# Mutating a minibinder against bacterial endoribonuclease L-PSP

The target was endoribonuclease L-PSP from bacteria.

Target sequence: MPEPRGSTDDPHHGSTLTTARDGFVQPVGVREVAAYTHAIVRPGVPVFLTGQVAWDTDGRVVGVGDIAAQTAQVWRNIALVLAGIGAGMNDIVKLTTYTTDAAHRDVIGAERARHFAPGRFPASTFLVVAGLADPELLVEIEAIAVLPTA

Starting binder sequence: SLSEEEKKEYKAYLKKAFTKLLNKMYEKGIIDEKEYEYMKKVMKGDLDREDLEDLIVGLSMALGHEGQFSDEDVKDAKQMIRVTVALLKSL

This is the structural model for those sequences.
Amino acid sequence: MPEPRGSTDDPHHGSTLTTARDGFVQPVGVREVAAYTHAIVRPGVPVFLTGQVAWDTDGRVVGVGDIAAQTAQVWRNIALVLAGIGAGMNDIVKLTTYTTDAAHRDVIGAERARHFAPGRFPASTFLVVAGLADPELLVEIEAIAVLPTA
Amino acid sequence: SLSEEEKKEYKAYLKKAFTKLLNKMYEKGIIDEKEYEYMKKVMKGDLDREDLEDLIVGLSMALGHEGQFSDEDVKDAKQMIRVTVALLKSL
């Protein structure tokens, strides 16, 4: 009687899965989504970025009342933080997004989509909150990255 | 800190290297025509602090799409970030 093959579907098993630098896992049995990855398995040094809001270098809110402008400023700030630590966007494994209105979701999502290739989005949490540190702030994005060891 | 000659050399490198990457980003649909034309103008100018920050944003976007680029292009983008950060620190 033939036996079924063993479980070679382990995300970390061999070079056939994601050992080609990806680590992106969309497991069986959970809802399929395009806008984020259910799990990212990546060896390295964890880096915790401070949540970014739409402040410029003088602490002024960029884009008062304008979710698109604020989201763009947030991503500008994330890019500058990543550059300062020698990291890139694909080092981000997790995003947590806080916004003051659920109606902001599509605008925030469209700006996020500009920074990642399809199928390579970070794991994601999206929350509507009562407010942020300043009443003029509409969005905050907190990232966790993993940097490769030398 | 960088000497004035080193700053000039770094800016010349960035203008040449990033223009090549920028063309590829446009060809691949990563940026639209408005963004492409804007950054081409930035690369022809003096690369002031705001221009260097815009360059970081563009390079970060390219790295977010690194699977669409060759390993050499990804390596070059990372080097351009390092050079741009060095210039920013010297201002």

All structures and binding changes described here were predicted by computer, not measured.

## Ile81Phe

Ile81Phe, in the binder's fourth helix, was predicted to be severely damaging. Ile81 had rested against the target's Ala83. Phenylalanine kept that contact, but the binder shifted and its Ser60 lost contact with target Ala79. The rigid ring probably needed more room than this spot offered, and isoleucine was retained.

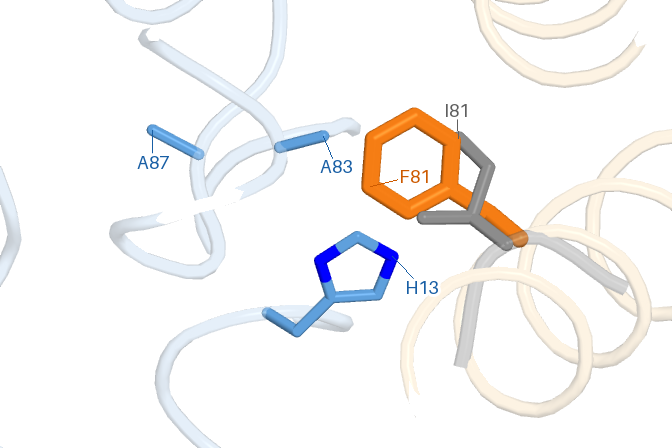
Ile81Phe near target His13, Ala83 and Ala87, with the old binder laid onto the new pose, the old side chain in gray, the new one in orange and target residues in blue. Only one of the repeated predictions is pictured each time, with dashes for its possible hydrogen bonds; the text counts only contacts that most of the models share.

## Glu50Phe

Computed binding stayed about level with Glu50Phe, in the binder's third helix. The glutamate had only grazed target Arg76, whereas phenylalanine lay against it and made a backbone hydrogen bond to it. Aromatic rings often pair well with arginine, but the closer contact brought no clear predicted benefit, and the mutation was not kept.

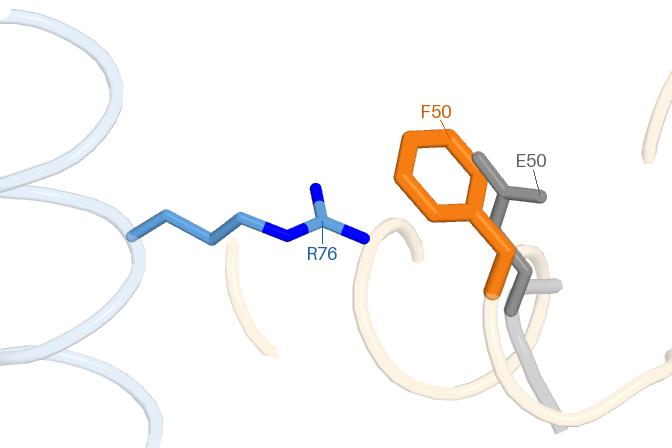
Glu50Phe beside target Arg76.

## Val57Ala

With Val57Ala, further along the third helix, computed binding went down. Valine had pressed against target Arg76, while alanine scarcely reached Arg76 or Ala79. Elsewhere, binder Glu50 gained a backbone hydrogen bond to Arg76 and binder Met61 met target His115, but binder His65 lost contact with target Ala117. The gains apparently could not make up for the lost packing, so valine stayed.

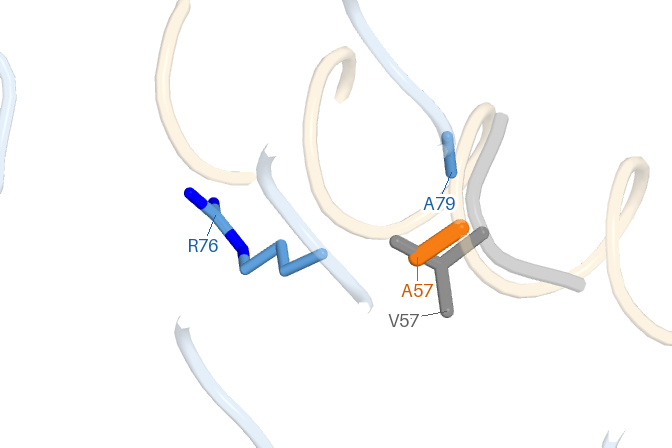
Val57Ala with target Arg76 and Ala79.

## Glu53Gln

Glu53Gln, also in the third helix, was predicted to be tolerated, with little change either way. The salt bridge to target Arg76 became a hydrogen bond, and the contact with target Leu80 survived. This suggested that a polar side chain of the same size could serve here without the charge. The starting sequence remained the best design so far.

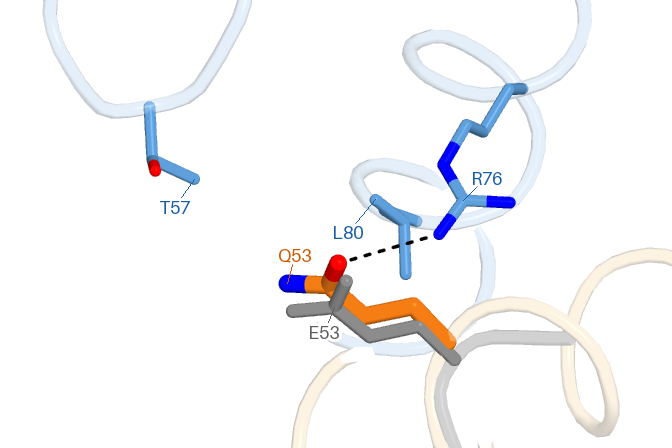
Glu53Gln among target Thr57, Arg76 and Leu80.

## His65Val

His65Val, toward the end of the third helix, sent computed binding sharply down. Histidine had lain across the target's His115, Phe116 and Ala117, where a helix gives way to a loop. Valine held on to Phe116 alone. Its short, branched side chain probably could not span this stretch, and the mutation was dropped.

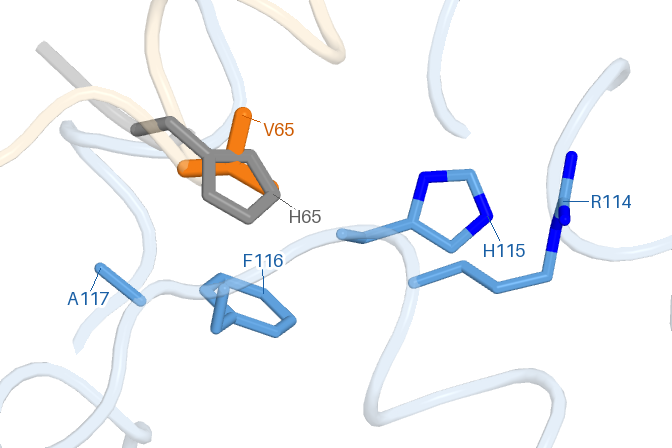
His65Val facing target Arg114, His115, Phe116 and Ala117.

## His65Gln

His65Gln left computed binding essentially unchanged. Glutamine gave up histidine's contact with target His115, but still lay against Phe116 and Ala117 and formed hydrogen bonds to the target backbone at Arg114, Phe116 and Ala117. Its length and polar tip seemed to make it a fair substitute for the ring. With no clear advantage, it was not carried forward.

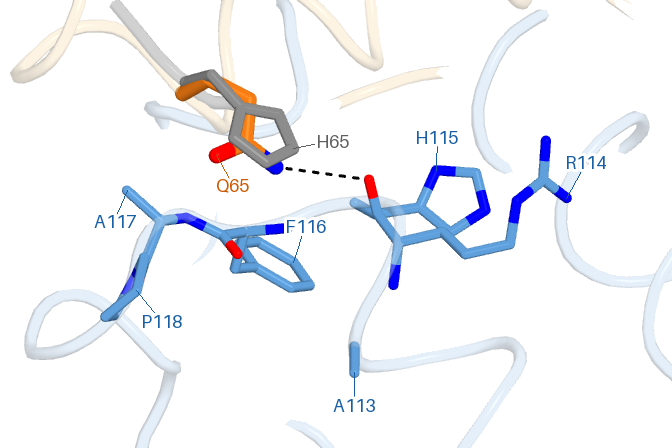
His65Gln alongside the target stretch from Ala113 to Pro118.

## Gln79Met

Gln79Met, in the binder's fourth helix, was predicted to be advantageous. Neither residue made a lasting contact with the target, and the differences appeared elsewhere: binder Met61 settled against target His115, and binder Glu66 formed a salt bridge with target Arg120.

Methionine suits helices and is more hydrophobic than glutamine, so it may have adjusted the binder's own packing, although the contacts did not establish a cause. This variant became the best design so far.

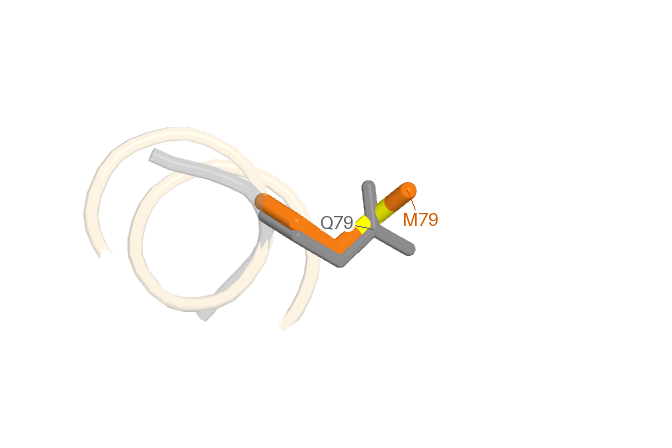
Gln79Met on the binder, with no target residue near enough to be drawn.

## His65Asn

Added to the Gln79Met design, His65Asn was predicted to be strongly damaging. Asparagine made hydrogen bonds to the backbone of target Arg114 and Ala117, but lacked histidine's packing, and binder Leu63 came away from target Asn90.

Asparagine carries the same amide as glutamine on a side chain one carbon shorter. Taken with the valine result, this implied that position 65 needed enough reach to lie along the target's Phe116 and Ala117, and that hydrogen bonds alone were insufficient. Histidine was kept.

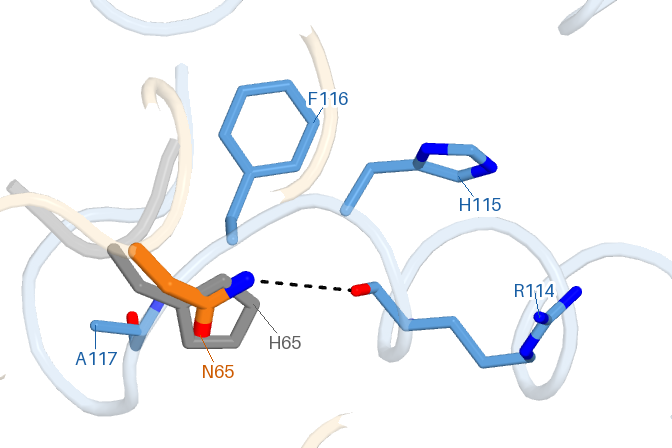
His65Asn with target Arg114, His115, Phe116 and Ala117.

## Ile81Met

Computed binding went down steeply with Ile81Met. Like isoleucine, methionine touched target Ala83, yet contacts along the binder's third helix changed. Ser60 lost a hydrogen bond to the backbone of target Met89, Met61 left target His115, and Leu63 traded its contact with target Gly88 for a backbone hydrogen bond to target Asn90.

Both a ring and a flexible chain had now fared badly here, suggesting that isoleucine's compact, branched shape mattered beyond its hydrophobicity. The mutation was discarded.

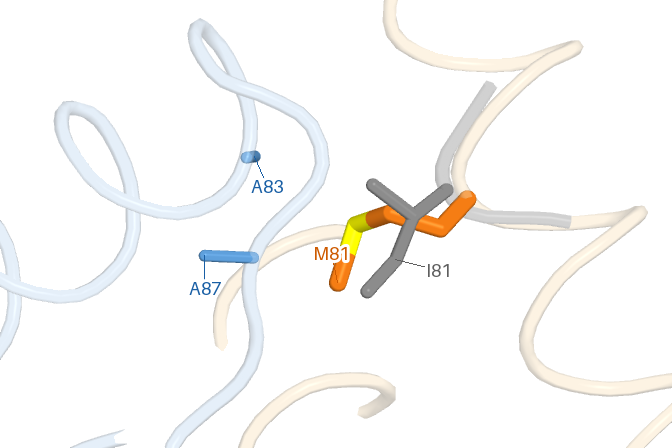
Ile81Met next to target Ala83 and Ala87.

## Gly67Glu

Gly67Glu, late in the third helix, was predicted to be highly damaging. Glycine had hardly reached target Arg120, while glutamate lay against it and formed a salt bridge. Binder Glu50 and Leu63 also gained backbone hydrogen bonds, to target Arg76 and Asn90 respectively.

However, binder Ser60 lost its hydrogen bond to target Met89, and binder Met61 and Leu63 lost their packing against target His115 and Gly88. Accommodating the glutamate may have cost more in the middle of the interface than the charge pair returned. It was not kept.

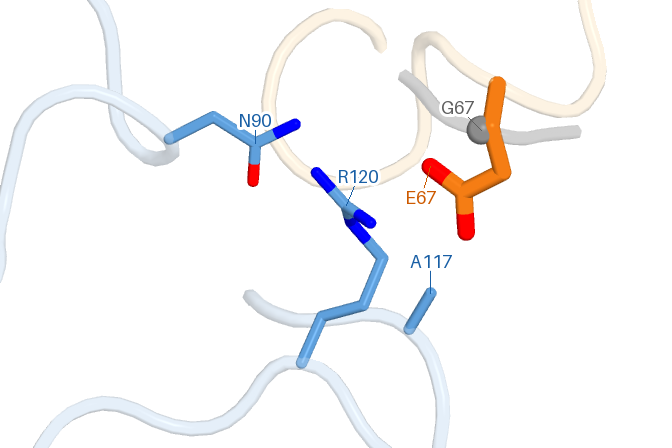
Gly67Glu near target Asn90, Ala117 and Arg120.

## Ile56Trp

Ile56Trp brought computed binding down by a large margin. From the binder's third helix, isoleucine had fitted against a nonpolar patch formed by the target's Ala79, Leu80 and Ala83. With tryptophan, the binder could not be placed reliably, so its new contacts were unknown. The bulky indole was plausibly too large for this meeting of helices, and Ile56 stayed.

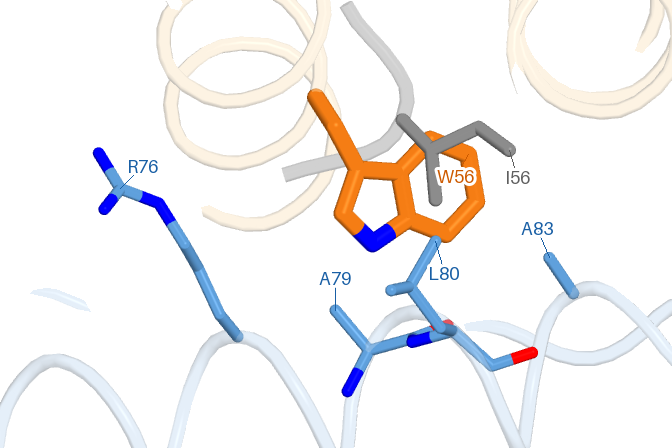
Ile56Trp with target Arg76, Ala79, Leu80 and Ala83.

## Met61Ile

Met61Ile, in the third helix, was predicted to be damaging. Isoleucine touched target Arg114 and His115 just as methionine had, but the binder moved. Its Ser60 lost the hydrogen bond to target Met89, and its Leu63 stopped packing against target Gly88 and Asn90, gaining a backbone hydrogen bond to Asn90 instead. A shorter side chain that branches near the backbone probably forced a less favorable seating, and methionine was retained.

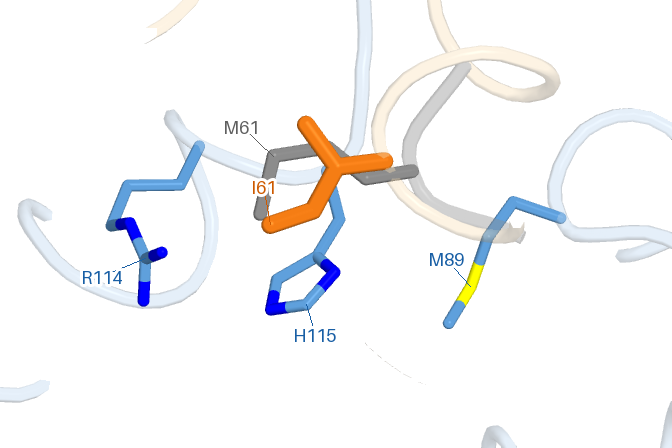
Met61Ile among target Met89, Arg114 and His115.

## Gly67Val

With Gly67Val, computed binding went up. Valine rested against target Arg120, which glycine had only brushed. Binder Glu50 also gained a backbone hydrogen bond to target Arg76, and binder His65 gained a hydrogen bond to the backbone of target Phe116.

Unlike glutamate, valine reached Arg120 without costing the binder's Ser60, Met61 and Leu63 their contacts. A small nonpolar group may have suited the available space, since arginine offers a hydrocarbon stem as well as a charge. Gly67Val joined Gln79Met in the best design so far.

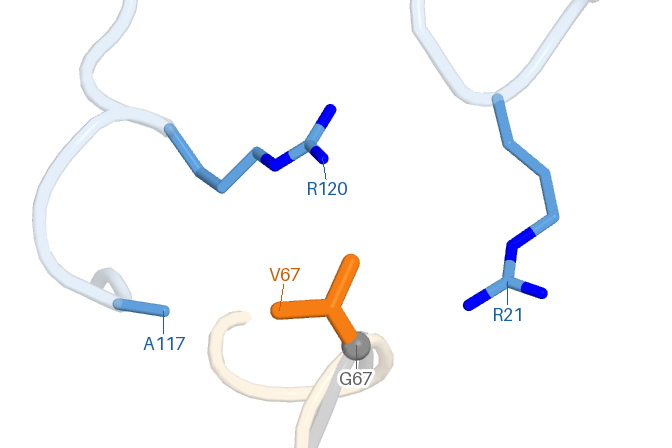
Gly67Val near target Arg21, Ala117 and Arg120.

## Met61Ile with Val67 present

Met61Ile was then made in the updated design, and computed binding again went down. This time isoleucine kept the contact with target His115 but lost Arg114. The binder shifted once more, losing the hydrogen bond from its Ser60 to target Met89 and the packing of its Leu63 against target Asn90. The repeat supported the idea that methionine's length and flexibility fitted this position, and Met61 stayed.

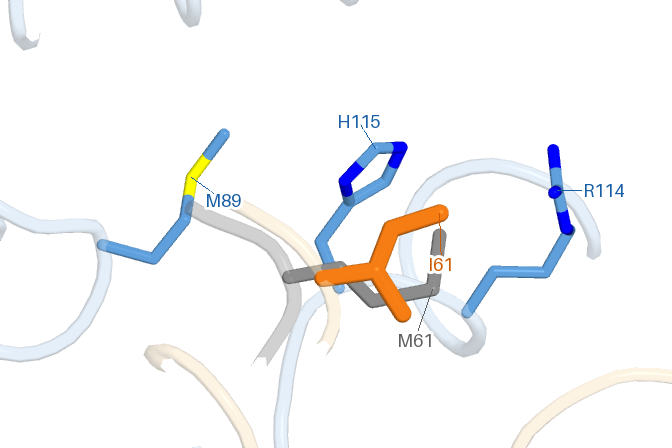
Met61Ile in the Val67 design, with target Met89, Arg114 and His115.

## Glu35Asp

In the binder's second helix, Glu35Asp was predicted to be tolerated, with binding about the same. Aspartate preserved glutamate's salt bridge to target Arg114, perhaps because the long, flexible arginine could adjust to a shorter partner. The mutation was not adopted.

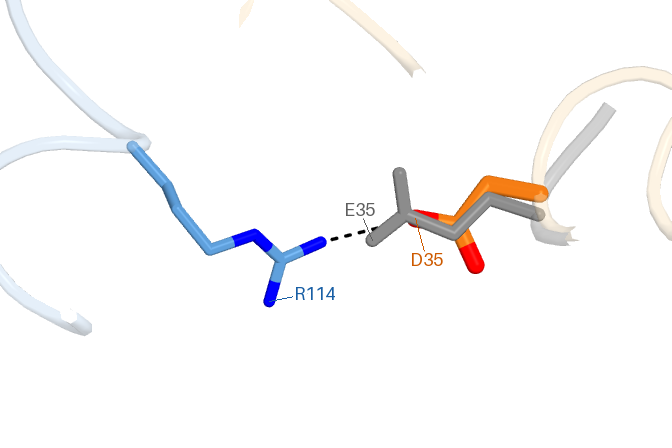
Glu35Asp beside target Arg114.

## The final design and what the target favored

The best design overall carried Gly67Val and Gln79Met. Its computed binding was far better than that of the starting design, and its interface was predicted with confidence.

Final binder sequence: SLSEEEKKEYKAYLKKAFTKLLNKMYEKGIIDEKEYEYMKKVMKGDLDREDLEDLIVGLSMALGHEVQFSDEDVKDAKMMIRVTVALLKSL

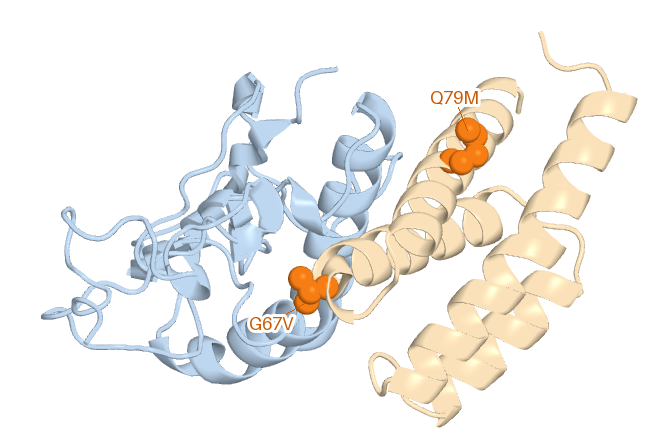
The whole final complex, with the target in pale blue, the binder in pale orange and the side chains from Gly67Val and Gln79Met as orange spheres.

The binder's third helix carried most of the interface. Against the target's nonpolar Ala79, Leu80 and Ala83, the predictions favored compact, branched side chains: binder Ile56, supported at Ala83 by Ile81 and the untested Val85 from the fourth helix. Around target Arg76, they favored keeping binder Val57 for packing, beside salt bridges from binder Glu53 and Asp54. Glutamine served about as well at position 53, and either acidic residue at position 35 paired with target Arg114.

Along the target's Arg114 to Ala117, the predictions favored reach, with flexible methionine at binder position 61 and histidine or glutamine at 65. They also preferred valine at 67, against target Arg120, and methionine at binder position 79, which made no stable target contact.

The choices to avoid, by these predictions, were tryptophan at 56, phenylalanine or methionine at 81, alanine at 57, isoleucine at 61, valine or asparagine at 65, and glutamate at 67. Several of these broke the hydrogen bond from binder Ser60 to the backbone of target Met89 or loosened binder Leu63 from target Gly88 or Asn90. The predictions thus favored side chains that fitted locally while leaving the rest of the helix seated.